# Mutating a minibinder against ribosome-binding factor A

The target was bacterial ribosome-binding factor A.

Target sequence: MMEADGRRPERVAEMILRELSQMLMRDLKDPRLRGVTLTRVKMSDDLRHGRVFFSHLEGHAHAAESVKGFRSASGFIRRQIGRALQLRYAPELDFEFDPGIENAARVDALLRANQPKGGA

Starting binder sequence: MDERERRERAERELRRLLRPAAEGEGVFAYLSESDIFIVEQHQAQVERRPLTAEQAERLVRQARVLERRAERRAAQ

Co-folded model of the target and the binder:
């Protein structure tokens, strides 16, 4: 049934995250993608667009390089996603740095570093 | 502390966090599926190449965020 309830953005997002994570571990060899961690995917309601969030071992400083790596692989990624998830059409994927996990870690570290040390 | 000592300390802490996270032990049973995929990717990164001290420390900080997320979910 091609028209069954196939538009579940959250479920598709998790399936895409799983497939992309496996591709990063096994298939994508571009050095600009080394050290990338995919953190989440958000899909549009019509499943035509997805936002893929990532972090990096070097933090935000490497984000632009990683985006170039994803852009270079975008055709391959879309084809593999379409096949693996048996989608009628491959969604457009945009890759962007995830500030959430890095910001939460940075704020926590700053709060600990700013604890009073007993001096004026 | 020199670079080697910093790296070794961070790698020990990272193993202390990632192993139970990957196995779903304790509060890590409450990790979301996306957080589980983050743990798996971190394990692969550690296995693929040596990390600098800064890189290992960054992964420790992120693993602690995941632990905190799991703790919040467990308390709901």
């Amino acid at each position: 049934m091609m028209e069954a309830d196939g538009r579940r953005p959250e479920r598709v997002a998790e399936m895409i995250l799983r497939e992309l994570s496996q591709m990063l571990m096994r298939d994508l060899k571009d050095p600009r993608l080394r050290g990338v961690t995919l953190t989440r995917v958000k899909m549009s309601d019509d499943l035509r667009h997805g936002r893929v969030f990532f972090s990096h071992l070097e933090g935000h400083a490497h984000a632009a390089e990683s985006v170039k790596g994803f852009r270079s692989a975008s055709g391959f990624i879309r084809r593999q996603i379409g096949r693996a998830l048996q989608l009628r059409y491959a969604p457009e994927l945009d890759f962007e740095f995830d500030p959430g996990i890095e910001n939460a870690a940075r704020v926590d570290a700053l709060l600990r570093a700013n604890q009073p040390k007993g001096g004026a | 502390m020199d670079e080697r000592e910093r790296r070794e300390r961070a790698e020990r802490e990272l193993r202390r966090l990632l192993r139970p996270a990957a196995e779903g032990e304790g509060v890590f049973a409450y990790l979301s599926e996306s957080d589980i995929f983050i743990v798996e990717q971190h394990q692969a990164q550690v296995e693929r190449r040596p990390l600098t001290a800064e890189q290992a420390e960054r992964l420790v900080r992120q693993a602690r965020v995941l632990e905190r997320r799991a703790e919040r979910r467990a308390a709901q």

Nothing was measured experimentally; all structures and binding outcomes are computational predictions.

## 1. Candidate A44H+R49L+Q62N

A44H+R49L+Q62N gave a large loss of predicted affinity relative to the starting binder. Binder A44 had rested on target M25, R49 beside the like-charged target R34, and Q62 on target I101. The candidate could not be placed reliably on the target, so no new contacts explained the loss. The starting binder remained the working design.

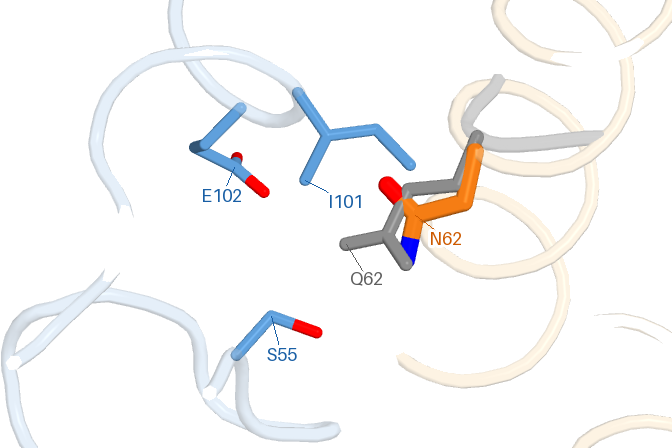
Q62N is overlaid on the earlier pose near target S55, I101 and E102, with the old side chain gray, the new one orange and target residues blue. The close-ups each come from a single predicted structure, whose polar contacts are dashed; the text follows the consensus of the predictions, so the two can differ.

## 2. Candidate E33F+S34R+A44H

The computed effect of E33F+S34R+A44H was favorable for binding. On binder helix 2, E33F replaced a negative charge near target E14 with a ring that packed against it, plausibly relieving repulsion. Where serine had only grazed target L17 and T39, the longer binder R34 lay against both and reached target R40, despite their shared charge. H44 kept the contact with target M25. Elsewhere, binder R48 lost its hydrogen bond to the target M25 backbone, and L51 left target L57. Credit could not be divided, and all three mutations entered the working design.

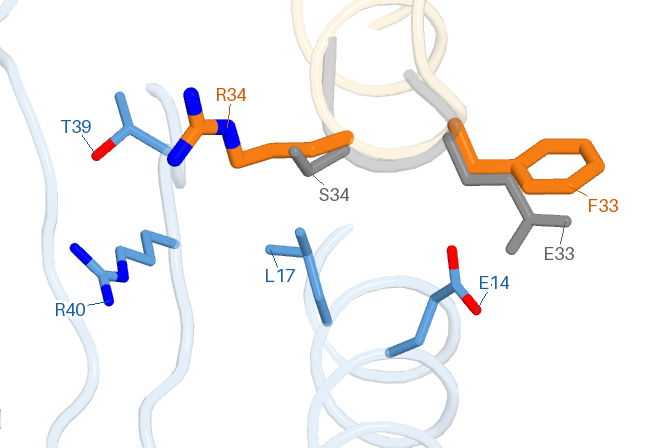
S34R and E33F are shown with target E14, L17, T39 and R40.

## 3. Candidate H44R+R58E+R68K

When H44R+R58E+R68K was introduced, predicted binding declined sharply, and the candidate was dropped. On helix 3, binder R58 had formed a salt bridge with target E102 and a hydrogen bond to the target L57 backbone. Reversing its charge probably turned attraction into repulsion. However, no dependable complex emerged, and the other mutations altered the partners of target M25 and D108.

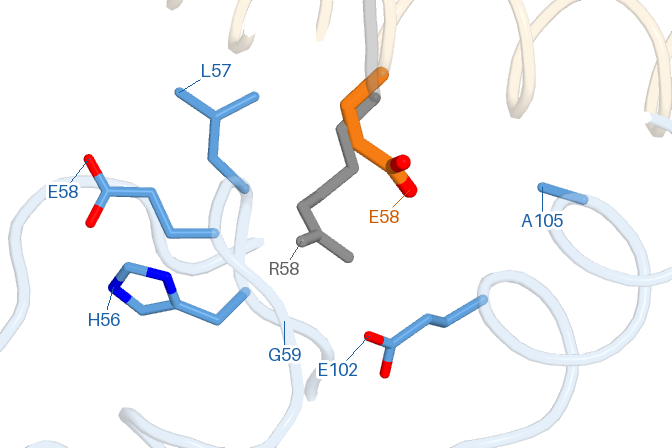
R58E is shown with target L57, E58, G59 and E102.

## 4. Candidate R9A+Q62N

The binder carrying R9A+Q62N was predicted to bind more weakly than the working design. Position 9, on helix 1, had no lasting target contact before or after. On helix 3, N62 still met target I101 but lacked the hydrogen bond Q62 had made to target E102. Asparagine's shorter reach was the likelier cause, although an indirect effect of R9A remained possible. Neither was kept.

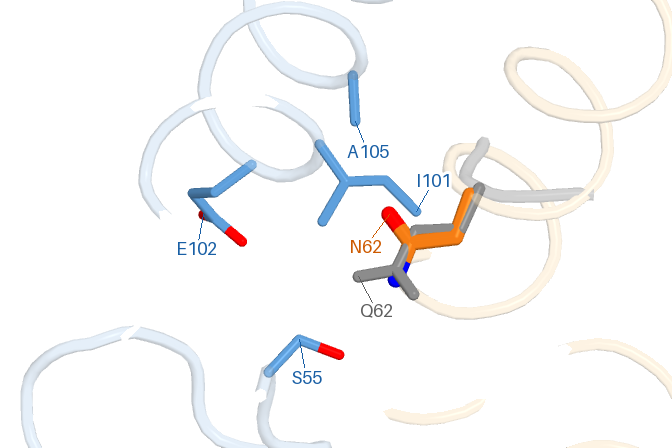
Q62N is shown with target S55, I101, E102 and A105.

## 5. Candidate R34F+Q55F+R61L

Under R34F+Q55F+R61L, modelled affinity moved steeply downward, and the working design stood. Binder R34 had covered target L17, T39 and R40, Q55 had hydrogen-bonded to target E58, and R61 had only brushed target A105. A phenylalanine side chain cannot replace that hydrogen bond, but without a trustworthy bound structure this was only one possible cause.

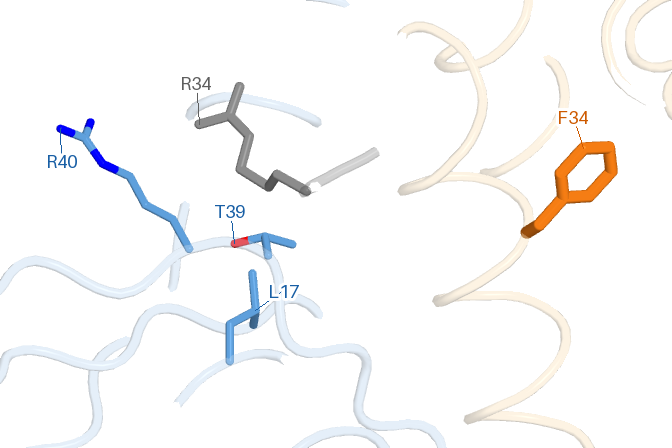
R34F is overlaid on the earlier pose beside target L17, T39 and R40.

## 6. Candidate Q41F+H44I

With Q41F+H44I, the binder was expected to grip the target far worse. Binder Q41, on helix 2, had hydrogen-bonded to target S21 and the target L38 backbone, while H44 leaned on target M25. The candidate's placement was uncertain, but a bulky ring at position 41 would forfeit both bonds and might crowd the site. Both mutations were discarded.

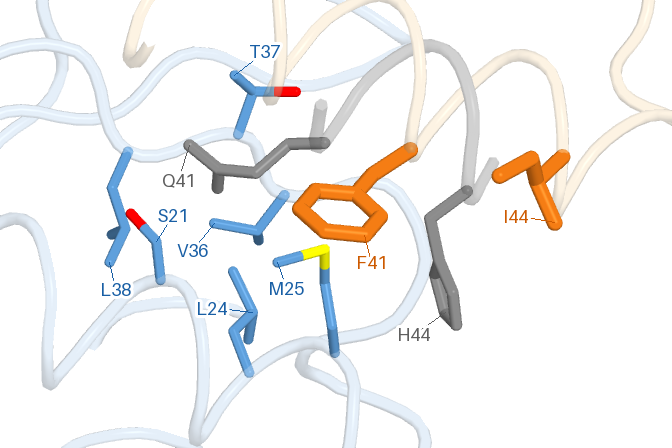
Q41F and H44I are overlaid on the earlier pose near target S21, M25, T37 and L38.

## 7. Candidate F33Y+R34W+Q45Y

F33Y+R34W+Q45Y brought a large loss in predicted affinity and was set aside. Binder Q45 had hydrogen-bonded to target T37 and the target V36 backbone, a geometry tyrosine was unlikely to reproduce. The other mutations put bulky rings opposite target E14, L17 and T39. No credible complex was available to separate these effects.

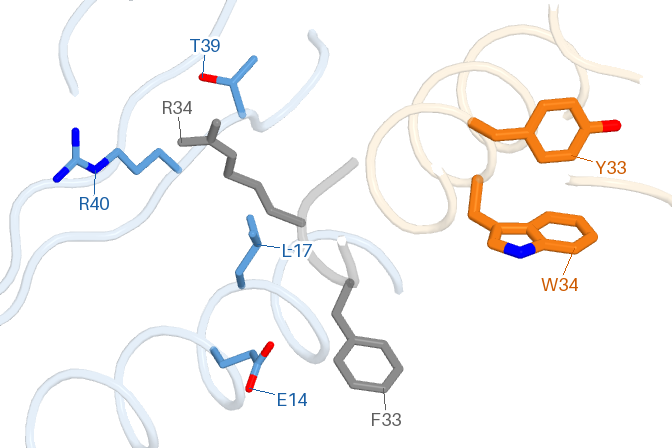
R34W and F33Y are overlaid on the earlier pose near target E14, L17, T39 and R40.

## 8. Candidate F28M+F37L

The predicted effect of F28M+F37L on binding was favorable. Binder loop position 28 made no persistent target contact with either side chain. On helix 2, L37 lay against target L17 and R18 as phenylalanine had, and binder F33 gained contact with target R18. The smaller leucine may have let this stretch settle more comfortably, though F28M could have contributed indirectly. Both joined the working design.

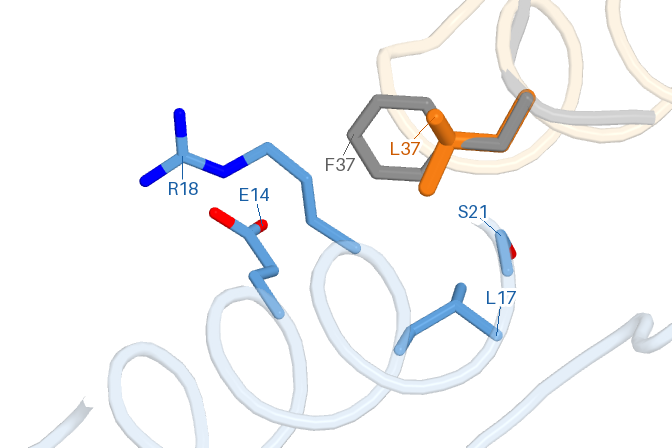
F37L is shown with target E14, L17, R18 and S21.

## 9. Candidate F33M+R48A+R49D

When F33M+R48A+R49D was introduced, predicted binding held roughly steady. Binder M33 retained contact with target E14 but not R18. R48A removed a positive charge near target R34, which binder D49 only skimmed, and binder Q45 lost contact with target G35. Reduced repulsion may have offset reduced packing. The working design was unchanged.

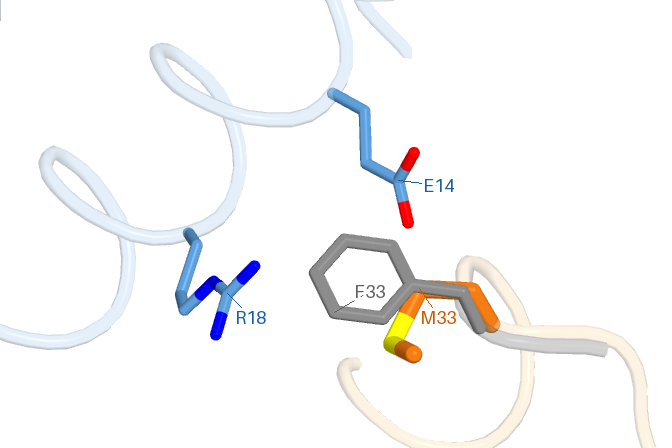
F33M is shown with target E14 and R18.

## 10. Candidate R34W+R68N

The R34W+R68N binder was computed to bind far more weakly than the working design and was not retained. Neutral asparagine could not preserve the salt bridge from binder R68 to target D108. Rigid tryptophan might also fit target L17, T39 and R40 less well than flexible arginine. Both explanations were inferences, since the binding mode was unresolved.

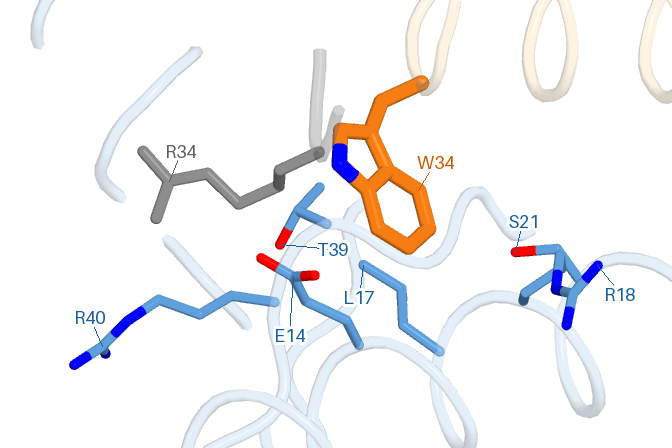
R34W is overlaid on the earlier pose near target L17, T39 and R40.

## 11. Candidate F33L+L59R+R61P

Under F33L+L59R+R61P, predicted affinity fell a long way, leaving the working design in place. Binder F33 had contacted target E14 and R18, and L59 had made a nonpolar contact with target L57. No reliable arrangement was found for the candidate. Plausible causes were the charge introduced at position 59 and the proline within helix 3, where it would interrupt backbone hydrogen bonding.

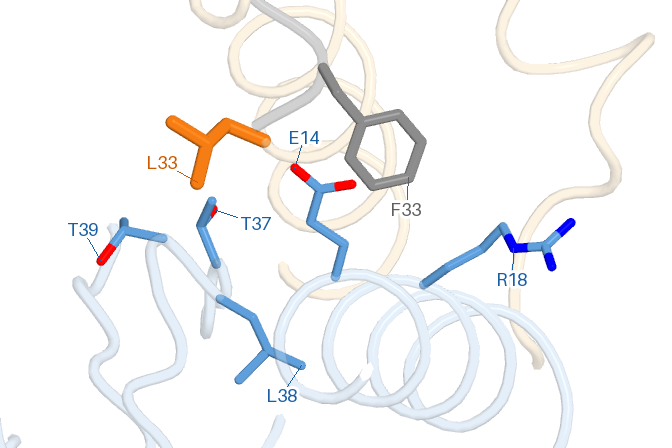
F33L is overlaid on the earlier pose near target E14 and R18.

## 12. Candidate P20A+F33L+R49L

With P20A+F33L+R49L, the binder was predicted to grip the target better. Position 20, on helix 1, still had no stable target contact. Binder L33 touched target E14 but no longer R18, and loop residue L49 grazed target R34, G35 and L57 as arginine had. Binder L51 regained target L57, while Q45 stopped packing against target G35 and L57.

These contacts did not clearly explain the gain. Alanine may have steadied helix 1, and removing a positive charge near target R34 may have helped. All three mutations were carried forward, suggesting that F33L had not by itself caused the previous candidate's loss.

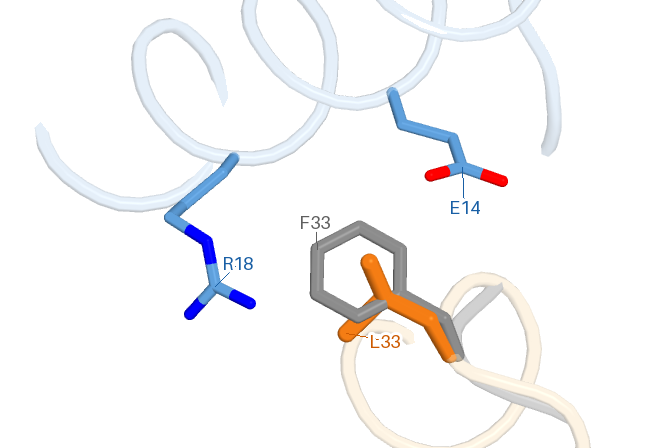
F33L is shown with target E14 and R18.

## 13. Candidate L33F+P50D+Q62N

L33F+P50D+Q62N produced a large loss of computed affinity and was dropped. No convincing complex emerged. Phenylalanine at binder position 33 had been tolerated earlier, which pointed toward the other mutations. P50D may have loosened a binder loop, while Q62N again shortened the side chain facing target I101.

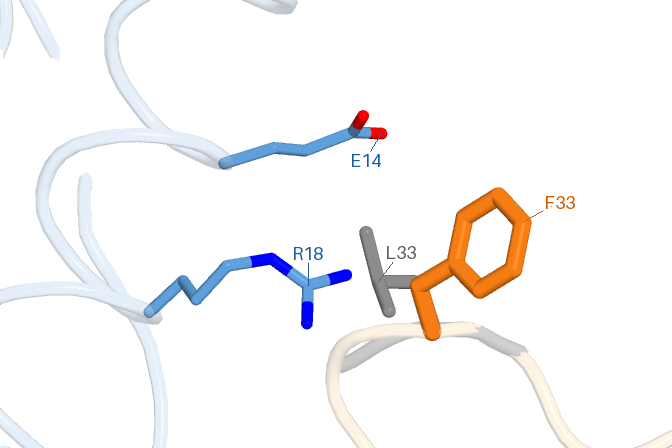
L33F is overlaid on the earlier pose beside target E14 and R18.

## 14. Candidate H42F+Q62N

The modelled effect of H42F+Q62N was strongly unfavorable for binding, and neither mutation was kept. Binder H42 had rested on target T37, and Q62 on target I101; the new contacts could not be established. Every candidate containing Q62N had lost ground, which cast suspicion on it, but a nonpolar ring beside target T37 could also have been costly.

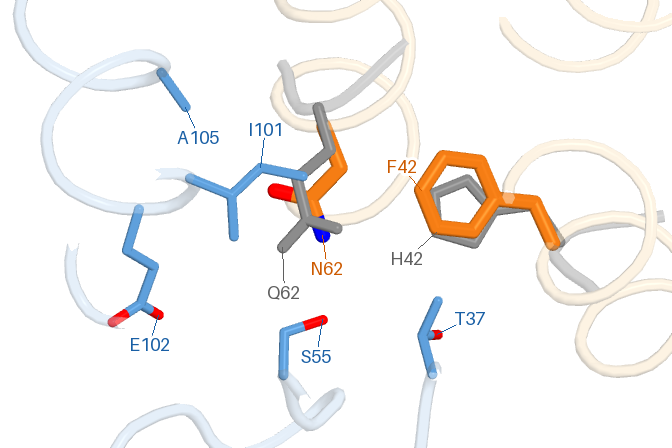
Q62N and H42F are overlaid on the earlier pose near target T37, I101 and E102.

## 15. Candidate L33R+R34I+H44F

Introducing L33R+R34I+H44F made predicted binding decline severely, so the working design stood. Arginine at binder position 33 could in principle have paired with target E14, but no reliable structure supported that. Branched, shorter isoleucine may have failed to span target L17, T39 and R40, and the effect of phenylalanine opposite target M25 could not be separated.

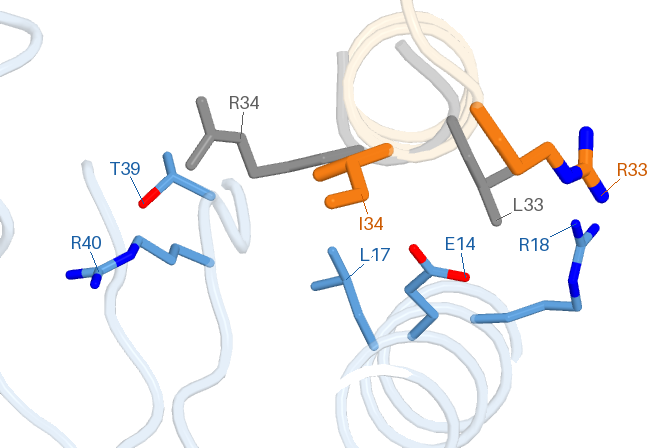
R34I and L33R are overlaid on the earlier pose near target E14, L17, T39 and R40.

## 16. Candidate R19E+E40A+R64Y

The R19E+E40A+R64Y binder was expected to bind much more weakly than the working design and was discarded. Binder R19 had no sustained target contact, E40 had only brushed target M25, and R64 had sat near the like-charged target R112. These marginal contacts did not explain the loss, and the candidate's position on the target was uncertain.

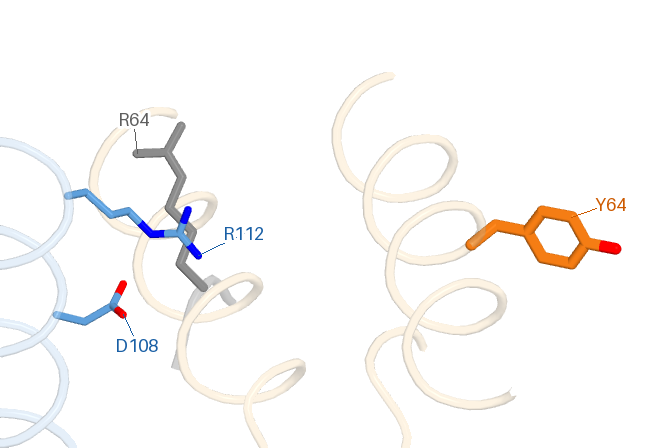
R64Y is overlaid on the earlier pose beside target D108 and R112.

## The final design

Candidate 12 was the best overall, with far better predicted binding than the starting binder. Relative to that start, it carried P20A+F28M+E33L+S34R+F37L+A44H+R49L, and its interface was modelled with confidence.

Final binder sequence: MDERERRERAERELRRLLRAAAEGEGVMAYLSLRDILIVEQHQHQVERLPLTAEQAERLVRQARVLERRAERRAAQ

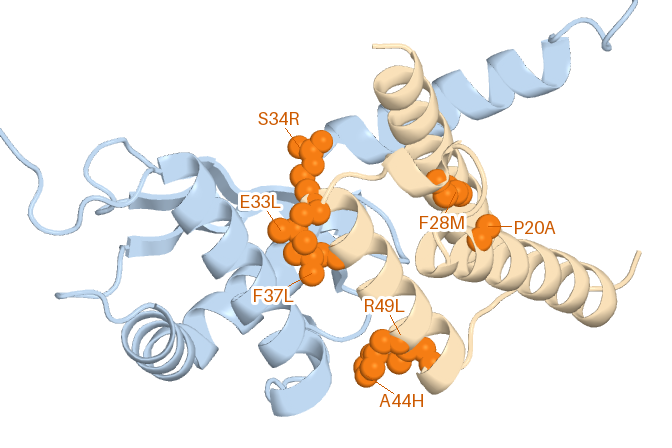
The final complex is shown with the target pale blue, the binder pale orange and side chains that differ from the start as orange spheres.

## What the target wanted from a binder

On binder helix 2, the predictions favored an uncharged, nonpolar residue at 33 opposite target E14, arginine at 34 across target L17, T39 and R40, and leucine at 37 against target L17 and R18. Glutamines at 41 and 45 supplied hydrogen bonds to target S21, T37 and the nearby backbone. Binder I38 and H42 covered target T37, and H44 met target M25.

On helix 3, the favored designs kept Q55 hydrogen-bonded to target E58, nonpolar L59 against target L57, and glutamine at 62 against target I101. Arginines at 58 and 68 formed salt bridges with target E102 and D108, respectively.

The predictions disfavored candidates that put aromatic rings in place of the hydrogen-bonding glutamines, hydrophobic residues at 34, asparagine at 62, a charge at 59 or proline in helix 3, or that replaced the salt-bridging arginines. Because mutations always came in groups, each of these preferences remained an inference.